A nanobody against a Streptomyces ANTAR domain protein, mutant by mutant

The surface this nanobody covered was almost entirely helical. It ran along one long helix of an ANTAR domain-containing protein from Streptomyces and spread across neighboring helices and a short loop, mixing greasy patches with charged side chains. Every structure and binding effect described here was computed, and nothing was measured.

The target sequence: MTSSAHDATPTTAESRLRDEVERLRTENRQLHRALASHAVVDQAIGVLTVLGQITPQDGFTVLREASQHTNTRLSAVAEQVLKHAQGAALPEVLRAELRAALARHTGPRSDSSP

The starting nanobody: EVQLVESGGGLVQPGGSLRLSCAASGRTSSISGLGWFRQAPGKGRELVASITIRYGATYYPDSVEGRFTISRDNAKRMVYLQMNSLRAEDTAVYYCAAGFSIDSDDDYDYWGQGTQVTVSS

Computed backbone of the complex, before any changes:
Amino acid sequence: MTSSAHDATPTTAESRLRDEVERLRTENRQLHRALASHAVVDQAIGVLTVLGQITPQDGFTVLREASQHTNTRLSAVAEQVLKHAQGAALPEVLRAELRAALARHTGPRSDSSP
Amino acid sequence: EVQLVESGGGLVQPGGSLRLSCAASGRTSSISGLGWFRQAPGKGRELVASITIRYGATYYPDSVEGRFTISRDNAKRMVYLQMNSLRAEDTAVYYCAAGFSIDSDDDYDYWGQGTQVTVSS
């Protein structure tokens, strides 16, 4: 085991490099998680643009409002929307919040399909 | 790995305008959101404007709604805060902030060092 006080003198530069490698690895992991959650949110926005006949900007706002009102992570709300699009039931509280948020952003022709 | 540098602060009379700038450098492609915060003496930091990068959704608290506008220029890696109709209570140090998480609008990972805005007659 290395001593609790210091490694040997030549290892100071090695210790700084080791810390930098770990910092970069941690940052890399965080960026990969962010990328995955962005993808899920983007997919859920796509579902909401169809369901609500709304813009992608409005779709993001719908997810954010539902996330805030249910105290649930945005990416978790998005995941539920995707599962719902595939036939799964939404949790009741989330269903109510998503319906209310969509209604706030839906224009007068939400029933007109191309 | 992102650095933010604010500029454009100064002394301005009530009713005047200022435009703050924030230059971003480093690995900015990972940034999902940008914001401006302010901190008056003896008070906590408060958000005064935010914008999401991909969707362009903006937010302003009631205290600045209609007076402040956040915008950005991707080509120059700049974010701006246009402040109009300034009041004495807008006096604060203003900070630019950036985050890579989409899960919370309140979580910012990178902060500038701040620029002073003083509104005084």
């Amino acid at each position: 085991m290395t001593s609790s006080a210091h490694d040997a003198t030549p290892t100071t530069a090695e210790s700084r490099l080791r810390d930098e490698v770990e910092r970069l690895r941690t940052e890399n992991r965080q960026l990969h998680r962010a990328l995955a959650s962005h993808a899920v949110v983007d997919q859920a926005i796509g579902v909401l643009t169809v369901l609500g006949q709304i813009t992608p900007q409005d779709g993001f706002t719908v997810l954010r409002e539902a996330s805030q009102h249910t105290n649930t992570r945005l990416s978790a709300v998005a995941e539920q929307v995707l599962k719902h699009a595939q036939g799964a039931a939404l949790p009741e509280v989330l269903r109510a919040e998503l319906r209310a948020a969509l209604a706030r952003h839906t224009g007068p022709r939400s029933d007109s399909s191309p | 790995e992102v650095q933010l540098v604010e500029s454009g602060g100064g002394l301005v009379q009530p009713g005047g305008s200022l435009r703050l700038s924030c230059a971003a450098s480093g690995r900015t492609s990972s940034i999902s959101g940008l914001g401006w915060f302010r901190q008056a003496p003896g008070k906590g930091r408060e958000l005064v404007a935010s914008i999401t990068i991909r969707y362009g959704a903006t937010y302003y608290p009631d205290s600045v709604e209609g007076r402040f506008t956040i915008s950005r220029d991707n080509a120059k890696r700049m974010v701006y805060l246009q402040m109009n109709s300034l009041r004495a209570e807008d006096t604060a140090v203003y900070y630019c902030a950036a985050g890579f998480s989409i899960d919370s609008d309140d979580d910012y990972d990178y902060w500038g060092q701040g620029t002073q805005v003083t509104v005084s007659s």

Residues are numbered sequentially along each chain, without an antibody numbering scheme, and mutations always refer to the binder. At the start, the binder's CDR2 loop lay over the target's D42, I45, P56 and F60, while CDR3 stretched from the target's Q30 and L31 past H38 to R64, R73, L74 and S75. Each mutant was compared with the parent sequence, meaning the best design up to that point.

The first mutant combined S to N at position 32 with D to T at position 103, and modeling suggested looser binding. The binder's S32 had only grazed the target's H38, but D103 had hydrogen bonded to the target's L74 and S75. Losing those bonds could have mattered, though the mutant could not be placed reliably.

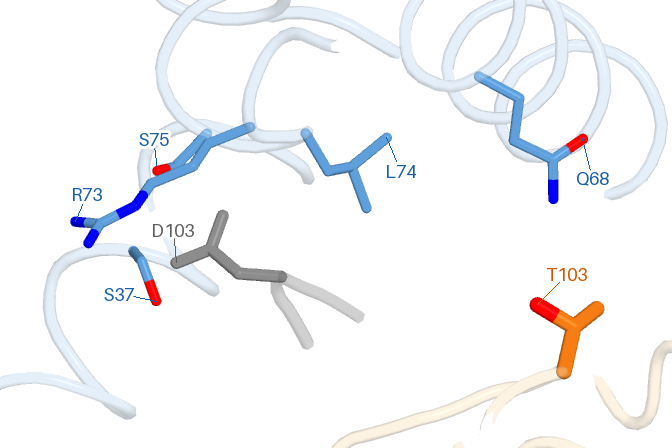
D to T at position 103, overlaid on the parent's pose near the target's R73, L74 and S75, with the old side chain gray, the new one orange and target residues blue. Only one of the repeated predictions is pictured each time, with dashes for its possible hydrogen bonds; the text goes by what most predictions agree on, which may be fewer bonds.

With F to M at position 100 and Y to F at position 110, the predicted hold was about unchanged. Methionine kept the phenylalanine's contact with the target's Q30 and its backbone hydrogen bond to H38, but gave up L31. Position 110 had no lasting contact either way.

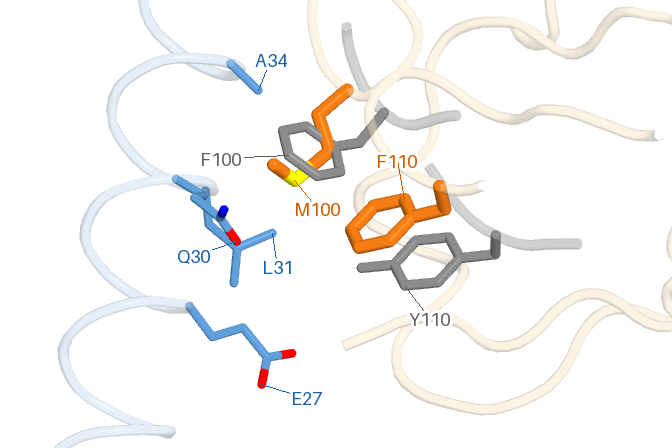
F to M at position 100 and Y to F at position 110, with the target's E27, Q30, L31 and A34.

For R to H at position 27 with F to Q at position 100, computed affinity came out roughly even. The arginine had only brushed the target's E27, while the phenylalanine had rested against Q30 and L31. The mutant's pose was uncertain, so its contacts could not explain the tie.

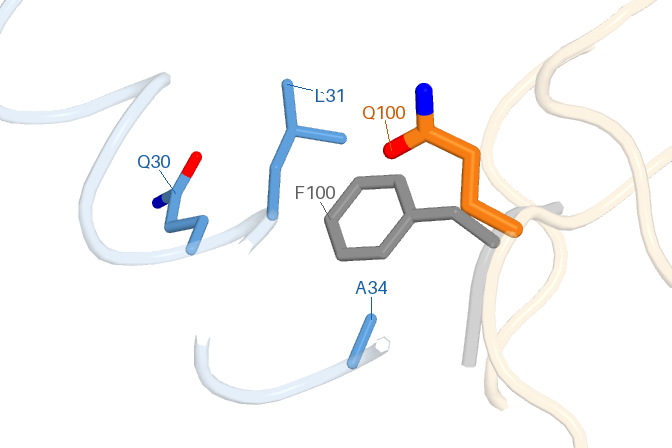
F to Q at position 100, beside the target's Q30, L31 and A34.

F to Y at position 100 moved predicted binding upward. The ring still lay against the target's Q30 and L31, and the backbone still bonded to H38, but the added hydroxyl could now hydrogen bond to the target's E27. Gaining a polar partner without sacrificing any packing probably explained the improvement. This mutant became the parent sequence.

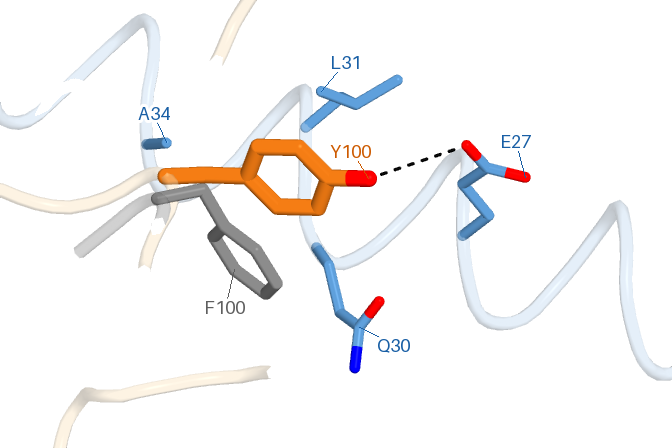
F to Y at position 100, with the target's E27, Q30, L31 and A34.

Y to T at position 55 with Y to I at position 100 made little predicted difference. Of the target's D42, I45, P56, Q57 and F60, position 55 kept only F60. Isoleucine at 100 lost the bond to the target's E27 but reached A34, and the binder's S101 found the target's S37. Such gains may have offset the losses, but the parent stayed.

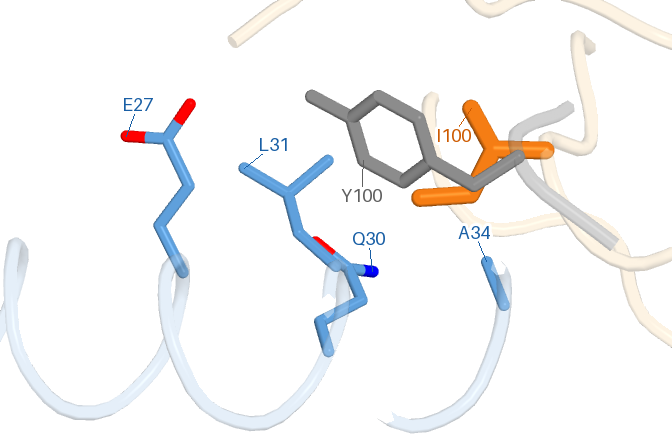
Y to I at position 100, against the target's E27, Q30, L31 and A34.

With S to D at position 32 and D to N at position 109, the target was expected to be held much more tightly. Position 32 traded a hydrogen bond to the target's H38 for close packing against it, and N109 settled against the target's Q30. The binder's R54 also met H38, and its D103 gained a backbone-to-backbone bond with the target's L74. An acid may suit a histidine neighbor, but neither mutation was tested alone. Both were carried forward.

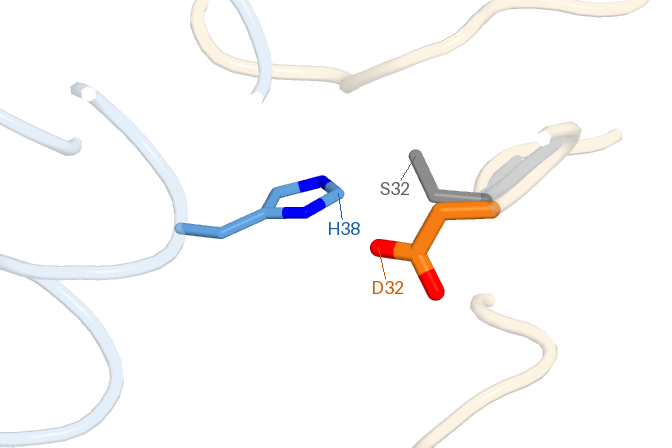
S to D at position 32, next to the target's H38.

The model suggested that Y to P at position 55 with Y to D at position 59 loosened binding sharply. One tyrosine had bonded to the target's D42 and covered I45, P56, Q57 and F60, and the other had leaned on R64 and Q68. No dependable pose emerged, but removing both rings and constraining the loop with proline was a plausible cause.

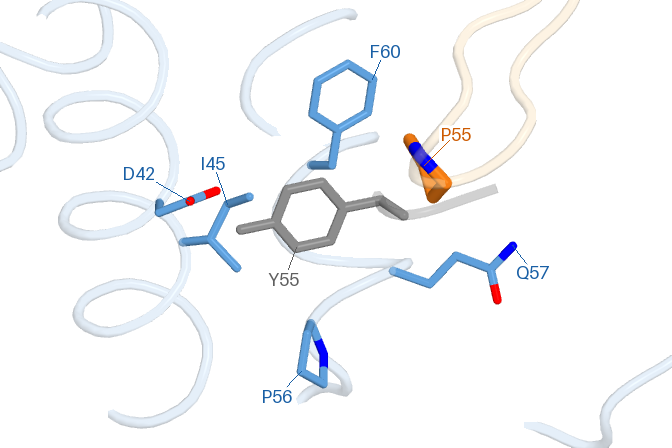
Y to P at position 55, with the target's D42, I45, P56, Q57 and F60.

After D to H at position 32, the predicted hold was much weaker. Histidine still touched the target's H38 and also reached F60, while the binder's R54 lost H38 and its S101 lost the target's A34. An extra contact was thus no guarantee of progress. The bulkier ring, lacking the negative charge, may have unsettled its neighbors.

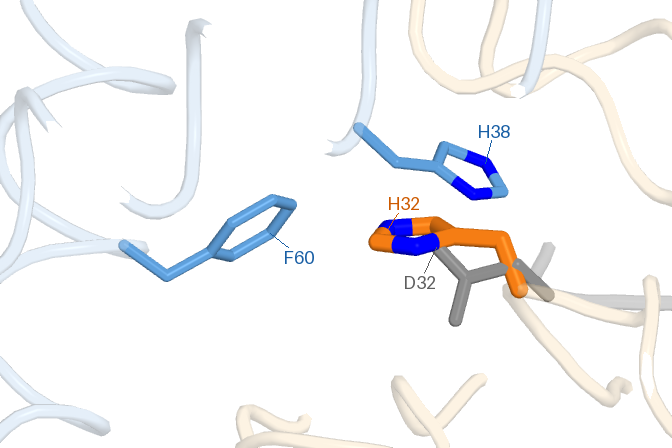
D to H at position 32, near the target's H38 and F60.

For I to L at position 102 with N to P at position 109, computed affinity fell far behind. Leucine kept the target's F60 and added H38 and V41, but the backbone bond to R64 disappeared. Proline still met the target's Q30. The binder's D103 lost its packing with the target's R73 and a bond to L74, suggesting that one or both mutations had disturbed CDR3.

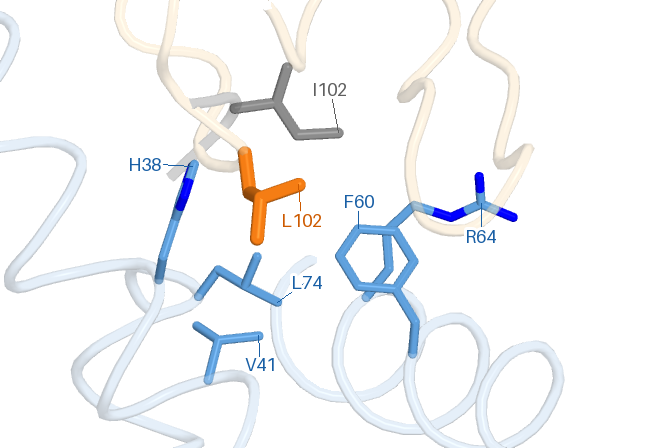
I to L at position 102, among the target's H38, V41, F60, R64 and L74.

Y to H at position 55 with D to I at position 103 sent predicted binding steeply downward. Histidine offered a smaller ring for the patch around the target's I45 and F60. Isoleucine could reproduce neither the aspartate's salt bridge to the target's R73 nor its side-chain hydrogen bonding around S75. With the pose unresolved, these remained chemical inferences.

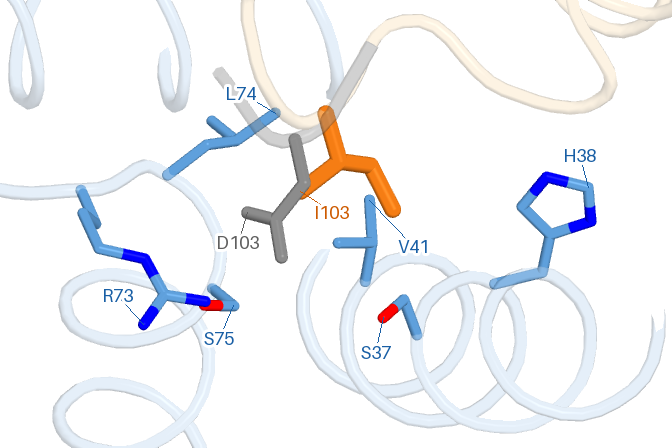
D to I at position 103, near the target's S37, R73, L74 and S75.

Y to N at position 100 was predicted to be much worse. The tyrosine had spanned the target's E27, Q30 and L31. The mutant had no trustworthy pose, but asparagine was probably too short and polar to cover that stretch of helix.

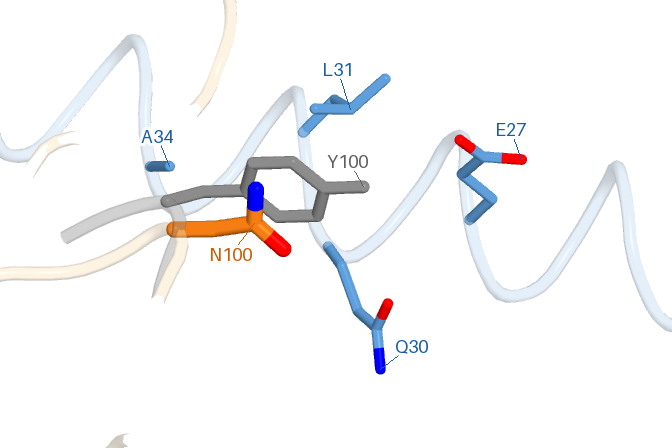
Y to N at position 100, beside the target's E27, Q30, L31 and A34.

With R to E at position 27 and R to S at position 54, the target was expected to be held far more weakly. The arginines had formed salt bridges with the target's E27 and D42, respectively. The new glutamate found no stable partner, the serine only skimmed the target's H38 and F60, and the binder shifted. Lost charge pairing was a likely cause.

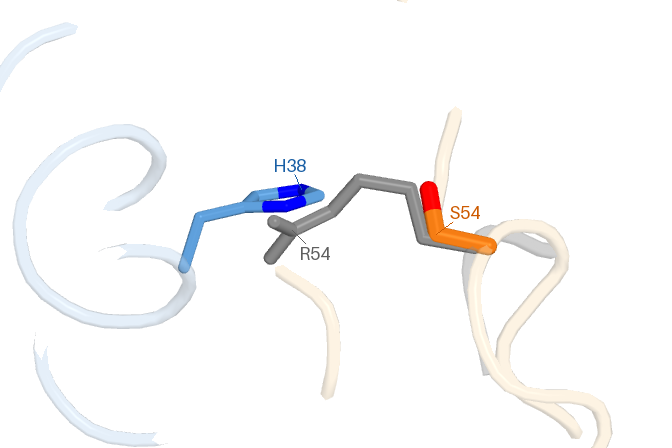
R to S at position 54 near the target's H38, with the parent overlaid on the new pose.

Modeling suggested that S to L at position 104 greatly loosened binding. Serine had hydrogen bonded to the target's R73, whereas leucine merely grazed R64. Next door, the binder's D103 lost contacts with the target's R73, L74 and S75. A bulky, greasy side chain apparently disrupted this polar junction.

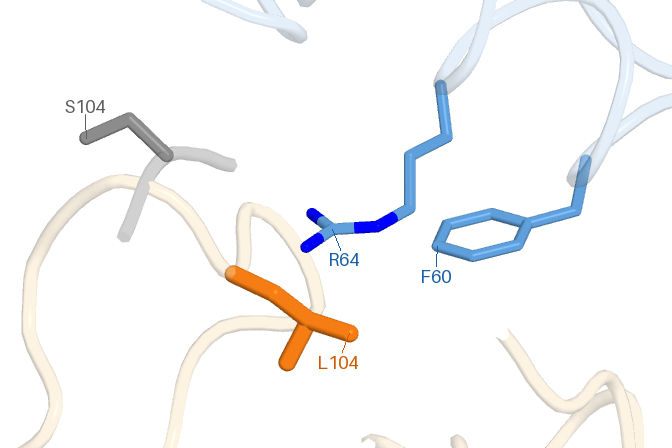
S to L at position 104 near the target's F60 and R64, with the parent overlaid on the new pose.

With Y to R at position 100 and S to P at position 104, the predicted hold was much weaker. Arginine made a salt bridge with the target's E27 and a hydrogen bond to Q30, but the backbone bond to H38 was gone. Proline gave up the target's R73 for F60 and R64. The new salt bridge did not rescue the pair, and either mutation could have been responsible.

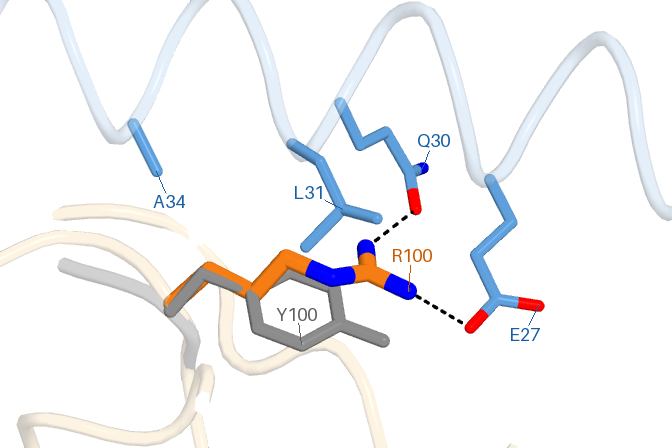
Y to R at position 100, with the target's E27, Q30, L31 and A34.

The computed affinity of Y to G at position 100 came out far behind. Glycine left no side chain to meet the target's E27, Q30 and L31, and may also have made the loop floppier. The model could not settle on a pose.

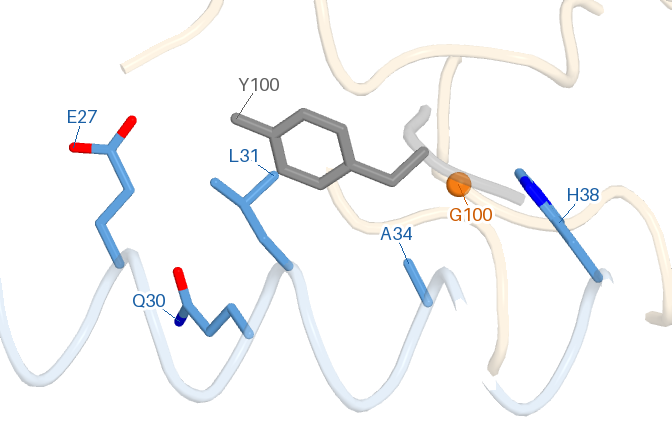
Y to G at position 100, near the target's E27, Q30, L31, A34 and H38.

T to S at position 52 with I to L at position 102 raised predicted binding. Serine stayed against the target's F60. Leucine kept both F60 and the backbone bond to R64, and now nestled against R64 too. The binder's D103 gained a hydrogen bond to the target's S37 while easing away from L74 and S75. The same leucine had fared badly beside proline at 109, so context seemed to matter. This pair became the parent sequence.

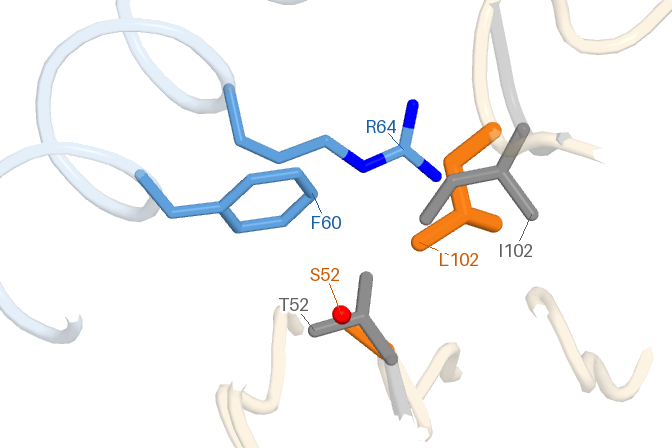
T to S at position 52 and I to L at position 102, with the target's F60 and R64.

S to I at position 30 with N to P at position 109 was predicted to be much worse. Position 30 lost its faint touch on the target's L31, and position 109 still just brushed Q30. The whole binder moved, and its S50 and R54 lost contacts with the target's R64 and H38. Both mutants with proline at 109 had now fallen far behind, hinting at backbone strain, though it was never isolated.

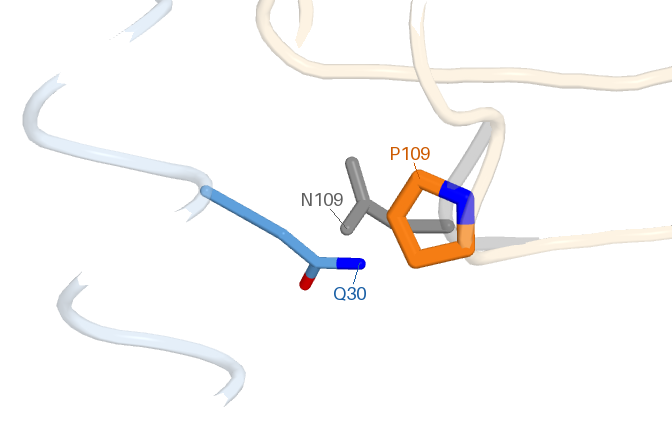
N to P at position 109 near the target's Q30, with the parent overlaid on the new pose.

With Y to F at position 59 and L to I at position 102, the target was expected to be held more weakly. Without the hydroxyl, the ring kept the target's R64 and Q68 but lost E65. Isoleucine kept F60 but let go of R64. Either loss could have accounted for the decline.

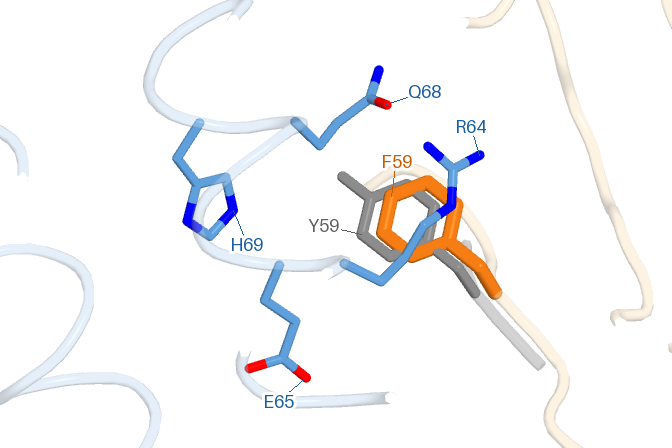
Y to F at position 59, beside the target's R64, E65, Q68 and H69.

The model suggested that R to N at position 27 with D to Y at position 32 loosened binding severely. This removed the arginine that had paired with the target's E27 and put a large ring where aspartate had sat against H38. The pose was too uncertain to interpret, though the outcome echoed that of histidine at 32.

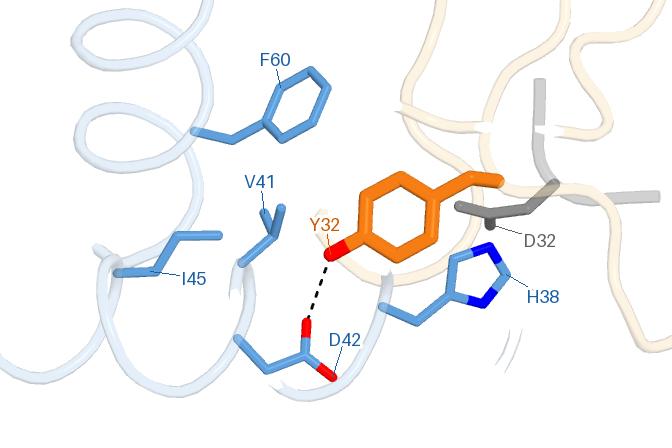
D to Y at position 32, with the target's H38, V41, D42, I45 and F60.

The best design overall carried five mutations: S to D at position 32, T to S at 52, F to Y at 100, I to L at 102 and D to N at 109. It had a confidently modeled interface and was predicted to bind far better than the start.

Its sequence: EVQLVESGGGLVQPGGSLRLSCAASGRTSSIDGLGWFRQAPGKGRELVASISIRYGATYYPDSVEGRFTISRDNAKRMVYLQMNSLRAEDTAVYYCAAGYSLDSDDDYNYWGQGTQVTVSS

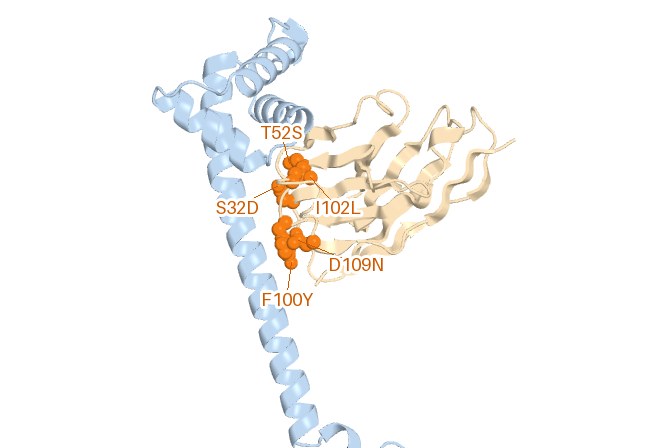
The final complex, with the target pale blue, the binder pale orange and side chains that differ from the start as orange spheres.

The predictions favored a binder whose CDR3 carried much of the interface. Position 100 wanted a sizable side chain across the target's Q30 and L31, with tyrosine adding a bond to E27, although isoleucine held level in one pairing. Leucine at 102 suited the target's F60 and R64 in the final context. Aspartate at 103 and serine at 104 provided small, polar partners for the target's loop around R73.

Elsewhere, the favored design had aspartate at 32 against the target's H38, asparagine at 109 near Q30, and arginines at 27 and 54 facing the target's E27 and D42. Serine at 52 and tyrosine at 55 covered the target's F60, though threonine at 55 was tolerated in one pair, and tyrosine at 59 lay along R64, E65 and Q68.

The clearest things to avoid, each predicted to hurt on its own, were glycine or asparagine at 100, histidine at 32 and leucine at 104. Paired mutations gave less direct warnings against prolines in the binding loops, replacing the aspartate at 103, and stripping away both arginines.